# Editing a nanobody against a PqqD family protein

The target, a PqqD family protein: MESGEVPGPRWNEVYRKKGVEVGVDKGDFIIAVDEERAYALAPAVYYVWSMCDGETSIGKIVENIAQNIEEEIDINTLYNAVVDIIDKLVEVSLLEKVS

The starting nanobody, numbered sequentially: EVQLVESGGGLVQPGGSLRLSCAASGFTFSSHNMYWVRQAPGKGLEWVATIKSDGSEKYYVDSVKGRFTISRDNAKKSLYLQMNSLRAEDTAVYYCAREIPLVDSPFGYIADIEYRGQGTLVTVSS

Co-folded model of the target and the binder:
Amino acid sequence: MESGEVPGPRWNEVYRKKGVEVGVDKGDFIIAVDEERAYALAPAVYYVWSMCDGETSIGKIVENIAQNIEEEIDINTLYNAVVDIIDKLVEVSLLEKVS
Amino acid sequence: EVQLVESGGGLVQPGGSLRLSCAASGFTFSSHNMYWVRQAPGKGLEWVATIKSDGSEKYYVDSVKGRFTISRDNAKKSLYLQMNSLRAEDTAVYYCAREIPLVDSPFGYIADIEYRGQGTLVTVSS
Repeated sequence: MESGEVPGPRWNEVYRKKGVEVGVDKGDFIIAVDEERAYALAPAVYYVWSMCDGETSIGKIVENIAQNIEEEIDINTLYNAVVDIIDKLVEVSLLEKVS
Repeated sequence: EVQLVESGGGLVQPGGSLRLSCAASGFTFSSHNMYWVRQAPGKGLEWVATIKSDGSEKYYVDSVKGRFTISRDNAKKSLYLQMNSLRAEDTAVYYCAREIPLVDSPFGYIADIEYRGQGTLVTVSS
């Protein structure tokens, strides 16, 4: 894959986080969607959620994660993992698509 | 049908103690991590404590550490919160909740924190 190419068609999509942080349970982050729904997120999931500020693209999130991990990871694998996390977070109303 | 029924709340003076109970039914209680969460009047939801399914690990929000103890009795399908040295800021409706895993992937874990009871009101007032 050339540096000018992207792993997939959703590379430039932008999402905005929803919900309120209500606690940290020794490694899991507790986020409330509303008065009836709350979720525990492992640190990597929380990191993705926290980076979704309505301006930061999936691609930027993937690049940030790749820069900060010690082990070598295939960028396409990471892209697909981030997309899957984002889709689940949208399903549970913790993210909304901006663009 | 899953039911979580909280009890044991009441009016107590600062420095006092209360023991909350949660009776669980409709699911395999011993297979789920459990939580206490609370909601003060006019405020958002706050996580209070977590206990693992086998009781092996317990975690607390900083504001209650050393004062509250979460426990469970899997044979009785019951969850408890012993609250000591109560303060005015502990005033809230307390709910018990169960953890339901939604995603367990190589990249991460997401779980639903399901609370469905009416809760039990704790009022700490001089």

All structures and binding effects here are computed predictions, not measurements.

## Mutant 1

Q: In the binder's CDR3 loop, Y109 shares a backbone hydrogen bond with target A42, and D112 touches target Y39. Does changing Y to K at position 109 and D to L at position 112 damage binding?

A: It doesn't; predicted binding improves, and this mutant becomes the baseline. K109 keeps the backbone bond and adds a salt bridge to target D28, while L112 touches target R37 and Y39. Charge pairing and nonpolar packing may both help.

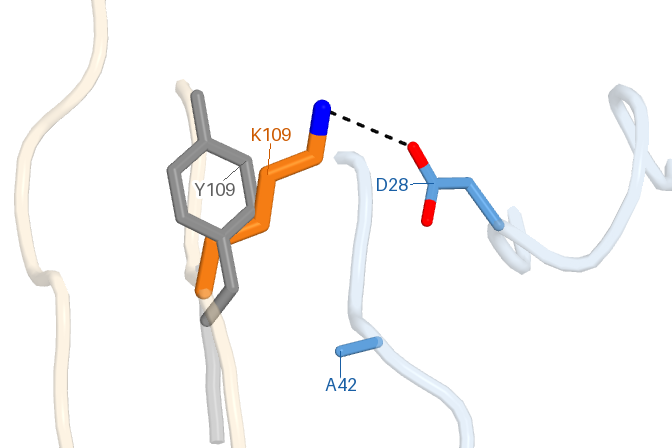
Y to K at position 109, with the old side chain gray, the new orange, and target D28 and A42 blue. These views use one predicted model apiece and draw its polar contacts as dashes; some don't hold up in repeat predictions, and the text doesn't count them.

## Mutant 2

Q: Binder F107 touches target A44, L78, A81 and I85; binder L112 meets target R37 and Y39. If we swap F to Y at position 107 and L to D at position 112, does the hold change?

A: Yes, the modelled hold weakens. Y107 loses target A44 and L78, and D112 loses target R37. Added polarity may suit these contacts poorly.

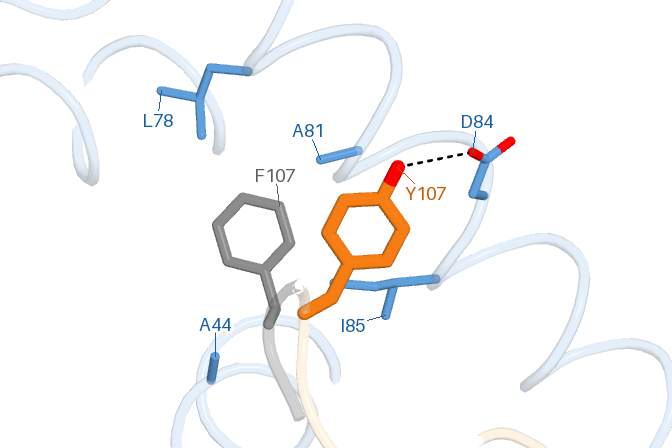
F to Y at position 107, near target A44, L78, A81 and I85.

## Mutant 3

Q: Binder D104 has no lasting contact, while A111 bonds backbone to backbone with target A40. Would you expect D to Y at position 104 and A to T at position 111 to loosen the hold?

A: Yes, the predicted hold loosens greatly. The binder cannot be placed reliably, so contacts offer no explanation.

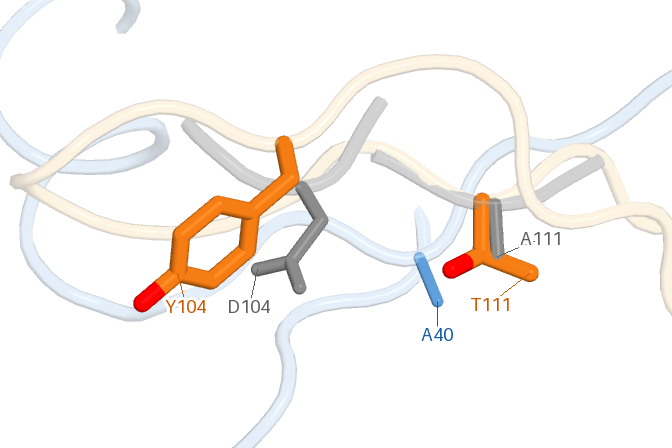
D to Y at position 104 and A to T at position 111, with target A40.

## Mutant 4

Q: Binder F107 rests on the nonpolar patch around target A81, and A111 pairs with target A40. With F to M at position 107 and A to I at position 111, how does affinity compare with the baseline?

A: Predicted affinity falls far short, and no dependable complex emerges. Losing the ring or enlarging the alanine could be responsible.

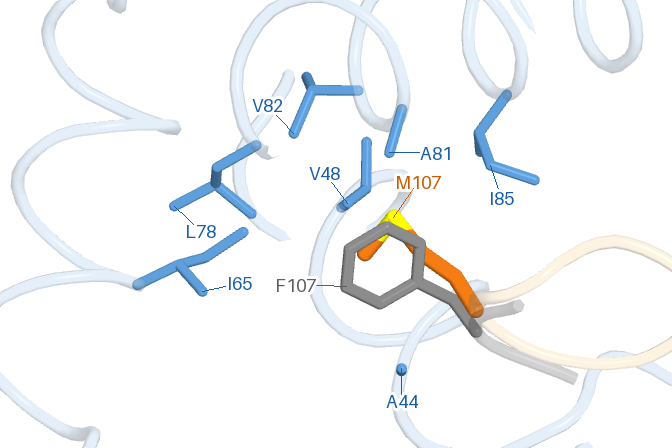
F to M at position 107, near target A44, L78, A81 and I85.

## Mutant 5

Q: Binder I110 touches target L41 and V45; binder I113 touches target I30, A38 and A40. Are I to E at position 110 and I to V at position 113 bad news for binding?

A: Yes, very bad news in the prediction, which leaves the binder's placement uncertain. Glutamate probably sits poorly among nonpolar neighbors, and valine may fill less space.

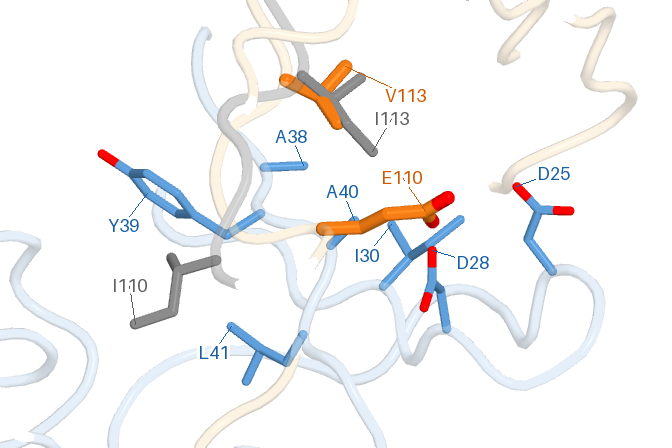
I to E at position 110 and I to V at position 113, overlaid on the baseline pose near target I30, A38 and L41.

## Mutant 6

Q: Binder A111 pairs with target A40, and Y115 hydrogen-bonds to the backbone of target D34 and R37. Consider A to W at position 111 and Y to D at position 115. Do they raise, lower or preserve binding?

A: They sharply lower predicted binding, with no trustworthy arrangement. Tryptophan may crowd the paired backbones, and target E35 and E36 may repel aspartate.

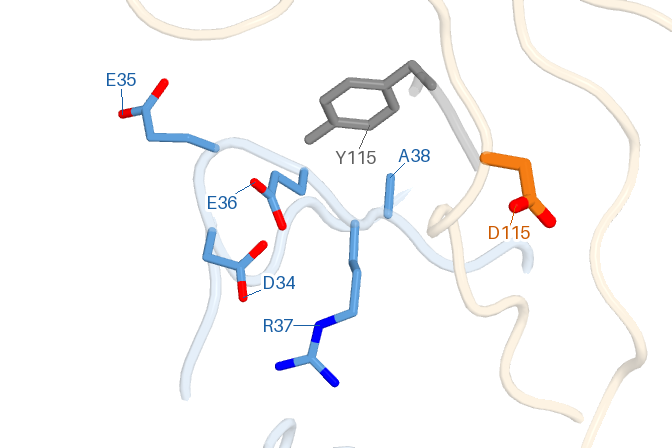
Y to D at position 115, overlaid on the baseline pose beside target D34 through A38.

## Mutant 7

Q: Binder K109 bonds with target D28 and A42, and A111 with target A40. Assess whether K to R at position 109 and A to L at position 111 damage binding.

A: They do; predicted binding suffers. Those bonds survive, but binder W47, T50 and F107 each lose some packing. The larger side chains may shift the fit.

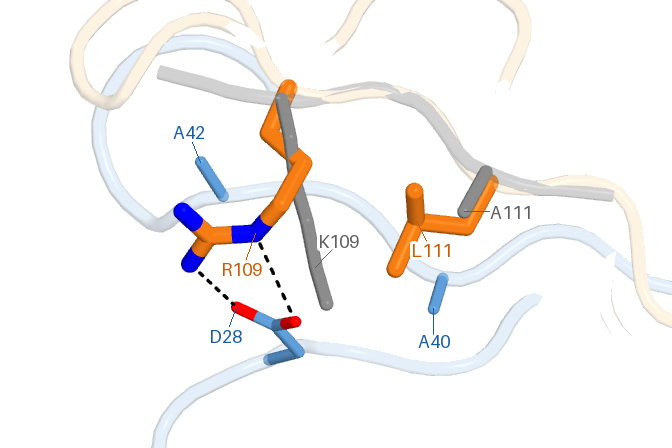
K to R at position 109 and A to L at position 111, with target D28, A40 and A42.

## Mutant 8

Q: Binder F107 covers the patch around target A81, and A111 pairs with target A40. If we swap F to D at position 107 and A to T at position 111, does the binder hold on differently?

A: Yes, it loses much of its predicted hold and has no clear placement. Charge on a nonpolar patch is a plausible cause, though T111 also appears in mutant 3.

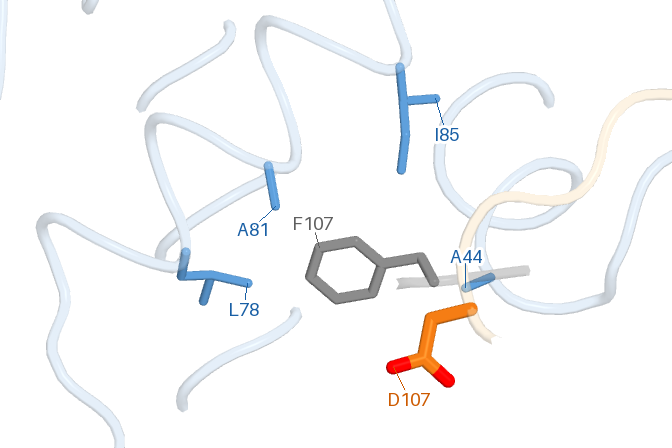
F to D at position 107, near target A44, L78, A81 and I85.

## Mutant 9

Q: Binder Y59, in CDR2, touches target D25 and K26; binder G108 grazes target A42 and V45. Would you expect Y to R at position 59 and G to N at position 108 to loosen the hold?

A: No, the predicted hold tightens, and both edits join the baseline. R59 keeps the packing and adds a salt bridge to target D25, while binder E57 gains one to target K26. N108 makes only glancing contact, so charge pairing seems the likelier explanation.

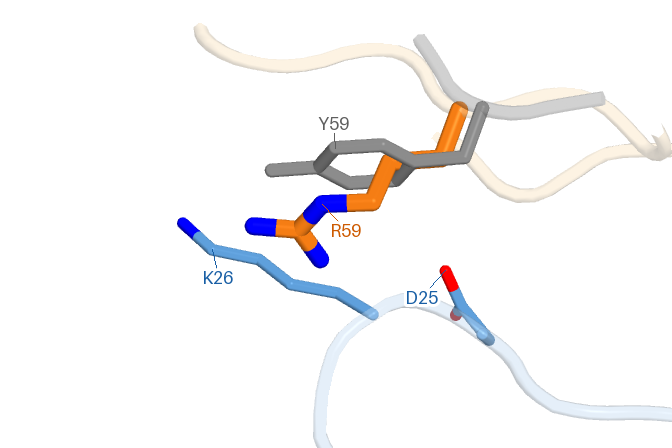
Y to R at position 59, beside target D25 and K26.

## Mutant 10

Q: Binder R59 bridges to target D25, and E114 brushes target E36. With R to Y at position 59 and E to Y at position 114, how does affinity compare with the baseline?

A: Computed affinity falls far short. The salt bridges to target D25 and K26 vanish, and Y114 finds no stable partner. This supports a role for R59 without isolating it.

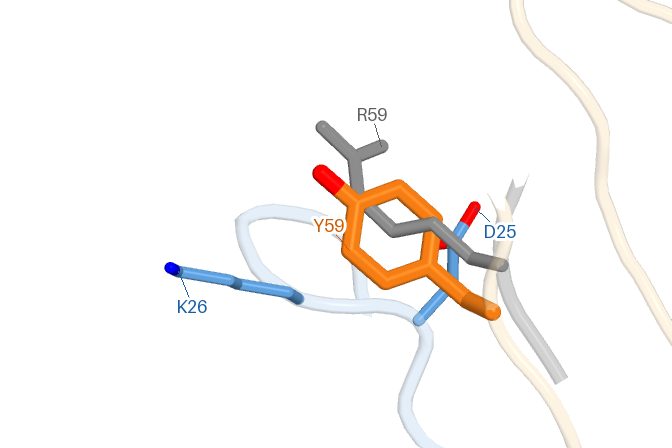
R to Y at position 59, beside target D25 and K26.

## Mutant 11

Q: Binder T50 hydrogen-bonds to target D25, and I110 touches target L41, V45 and K88. Are T to K at position 50 and I to H at position 110 bad news?

A: Yes, predicted binding is far weaker, and the geometry is unresolved. Lysine may be too long despite its complementary charge, and histidine too polar.

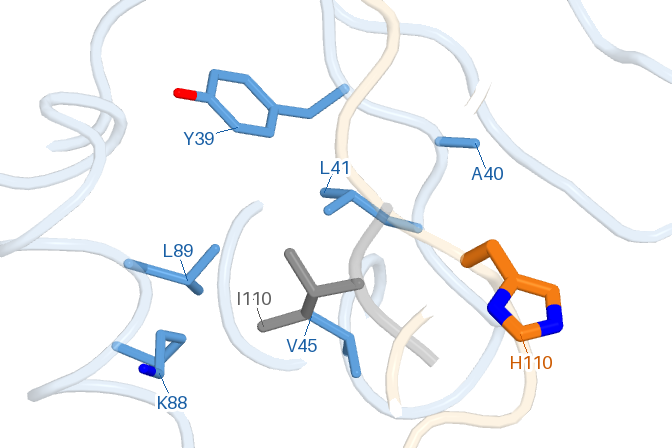
I to H at position 110, overlaid on the baseline pose near target L41, V45 and K88.

## Mutant 12

Q: Binder Y35 skims target D25, I30 and A40, while binder T50 bonds to target D25. Consider Y to I at position 35 and T to S at position 50. Do they raise, lower or preserve binding?

A: They lower predicted binding. S50 keeps the hydrogen bond, but I35 makes no consistent contact and binder I113 loses target A40. The smaller residues may support their neighbors less well.

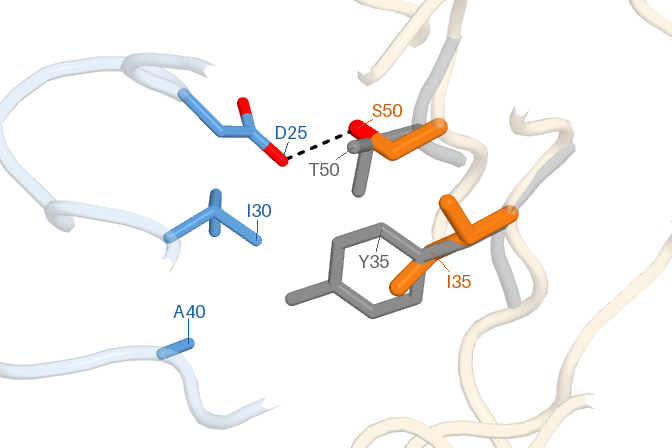
Y to I at position 35 and T to S at position 50, with target D25, I30 and A40.

## Mutant 13

Q: Binder A111 pairs with target A40, and E114 grazes target E36. Assess whether A to I at position 111 and E to R at position 114 damage binding.

A: They do; modelled binding suffers, although I111 keeps the backbone bond and R114 gains a salt bridge to target E36. Binder L45 and K109 lose packing, perhaps because extra bulk at 111 disturbs the fit.

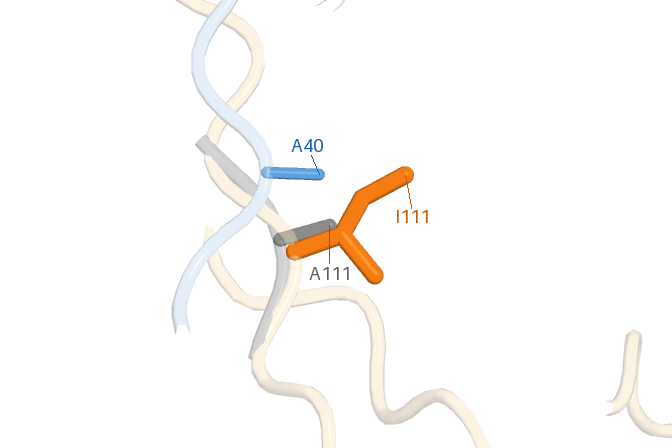
A to I at position 111, beside target A40.

## Mutant 14

Q: Binder E57 bridges to target K26, and Y115 lies along target D34 through R37. If we swap E to Q at position 57 and Y to D at position 115, does the hold change?

A: Yes, the predicted hold weakens greatly. Q57 loses the bridge, and D115 only touches target E36, without tyrosine's hydrogen bonds. A short acid probably suits this acidic turn poorly.

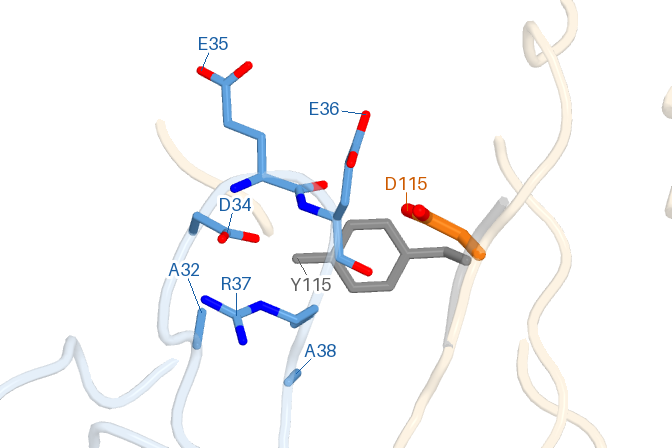
Y to D at position 115, beside target D34 through A38.

## Mutant 15

Q: Binder K109 bonds with target D28 and A42, and A111 with target A40. Would you expect K to W at position 109 and A to L at position 111 to loosen the hold?

A: Yes, the computed hold loosens drastically, leaving no convincing complex. L111 still allows a defined pose in mutant 7, so losing the positive charge may add to the cost.

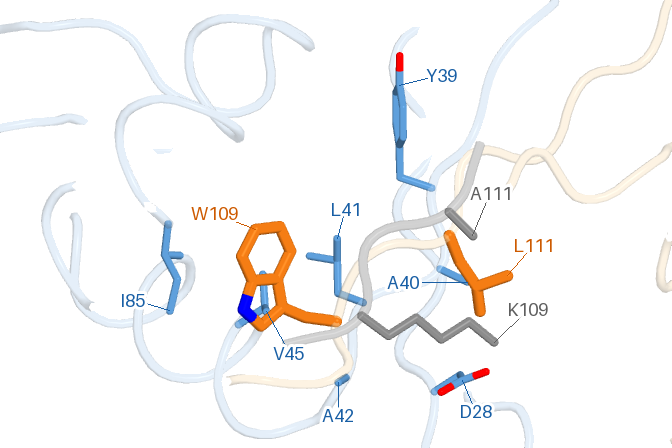
K to W at position 109 and A to L at position 111, overlaid on the baseline pose near target D28, A40 and A42.

## Mutant 16

Q: Binder V103 touches target K88, and L112 meets target R37 and Y39. With V to L at position 103 and L to Y at position 112, how does affinity compare with the baseline?

A: Expected affinity falls far short. Y112 keeps both partners, but L103 only grazes target K88, and binder Y115 trades bonds with target D34 and E36 for one with target E35. Added bulk may unsettle the loop.

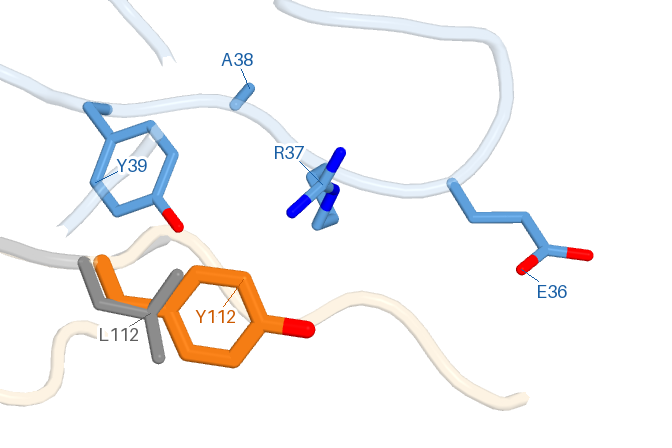
L to Y at position 112, near target R37 and Y39.

## Mutant 17

Q: Binder T50 bonds to target D25, and L112 rests against target R37 and Y39. Are T to N at position 50 and L to I at position 112 bad news?

A: Yes, very bad news for predicted binding. The binder sits differently: N50 loses the bond, and I112 meets target Y39, L41, V45 and L89. Side-chain shape may matter at either position.

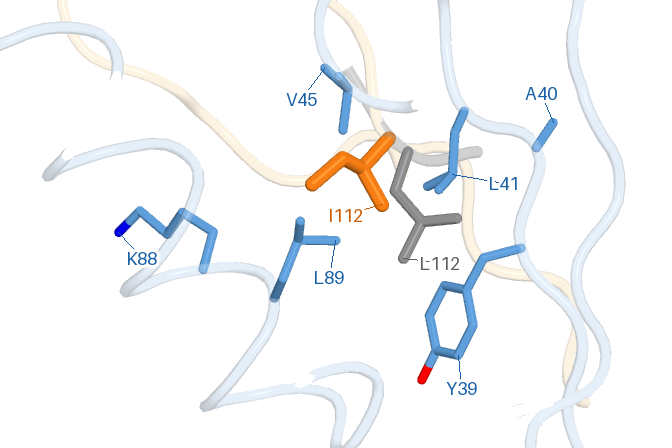
L to I at position 112, with the baseline binder overlaid on the new pose near target Y39, L41, V45 and L89.

## Mutant 18

Q: Binder R59 and K109 bridge to target D25 and D28, respectively. Consider R to Y at position 59 and K to Y at position 109. Do they raise, lower or preserve binding?

A: They greatly lower predicted binding. Y59 keeps its packing and Y109 its backbone bond, but both salt bridges disappear, suggesting that one or both charges matter.

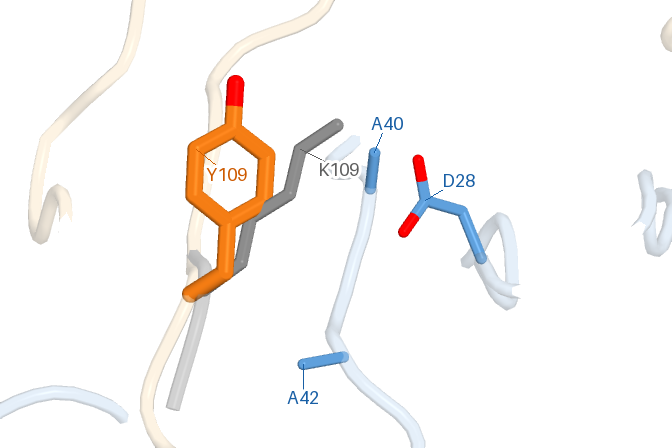
K to Y at position 109, near target D28, A40 and A42.

## What this target wants

The best design is mutant 9: EVQLVESGGGLVQPGGSLRLSCAASGFTFSSHNMYWVRQAPGKGLEWVATIKSDGSEKRYVDSVKGRFTISRDNAKKSLYLQMNSLRAEDTAVYYCAREIPLVDSPFNKIALIEYRGQGTLVTVSS

It carries R59, N108, K109 and L112, has a confidently modelled interface, and is predicted to bind far better than the start.

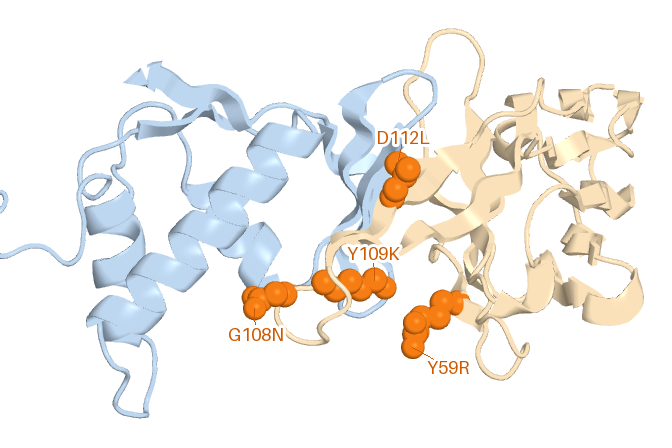
The final complex, with the target pale blue, the binder pale orange and side chains changed from the start as orange spheres.

The predictions favor positive side chains at binder positions 59 and 109, facing target D25 and D28, with binder E57 opposite target K26 and binder T50 bonding to target D25. Framework W47, never edited, pairs with the backbone of target V22.

They also favor a CDR3 whose backbone pairs with target A38, A40 and A42. Here the binder's preferred side chains are nonpolar I110, L112 and I113, a small A111, and Y115 along the target's acidic turn.

They disfavor polar residues at 110, aspartate at 115, replacing F107 or T50, and enlarging A111, even alongside a new salt bridge. Because every mutant pairs two edits, each single-position preference remains an inference.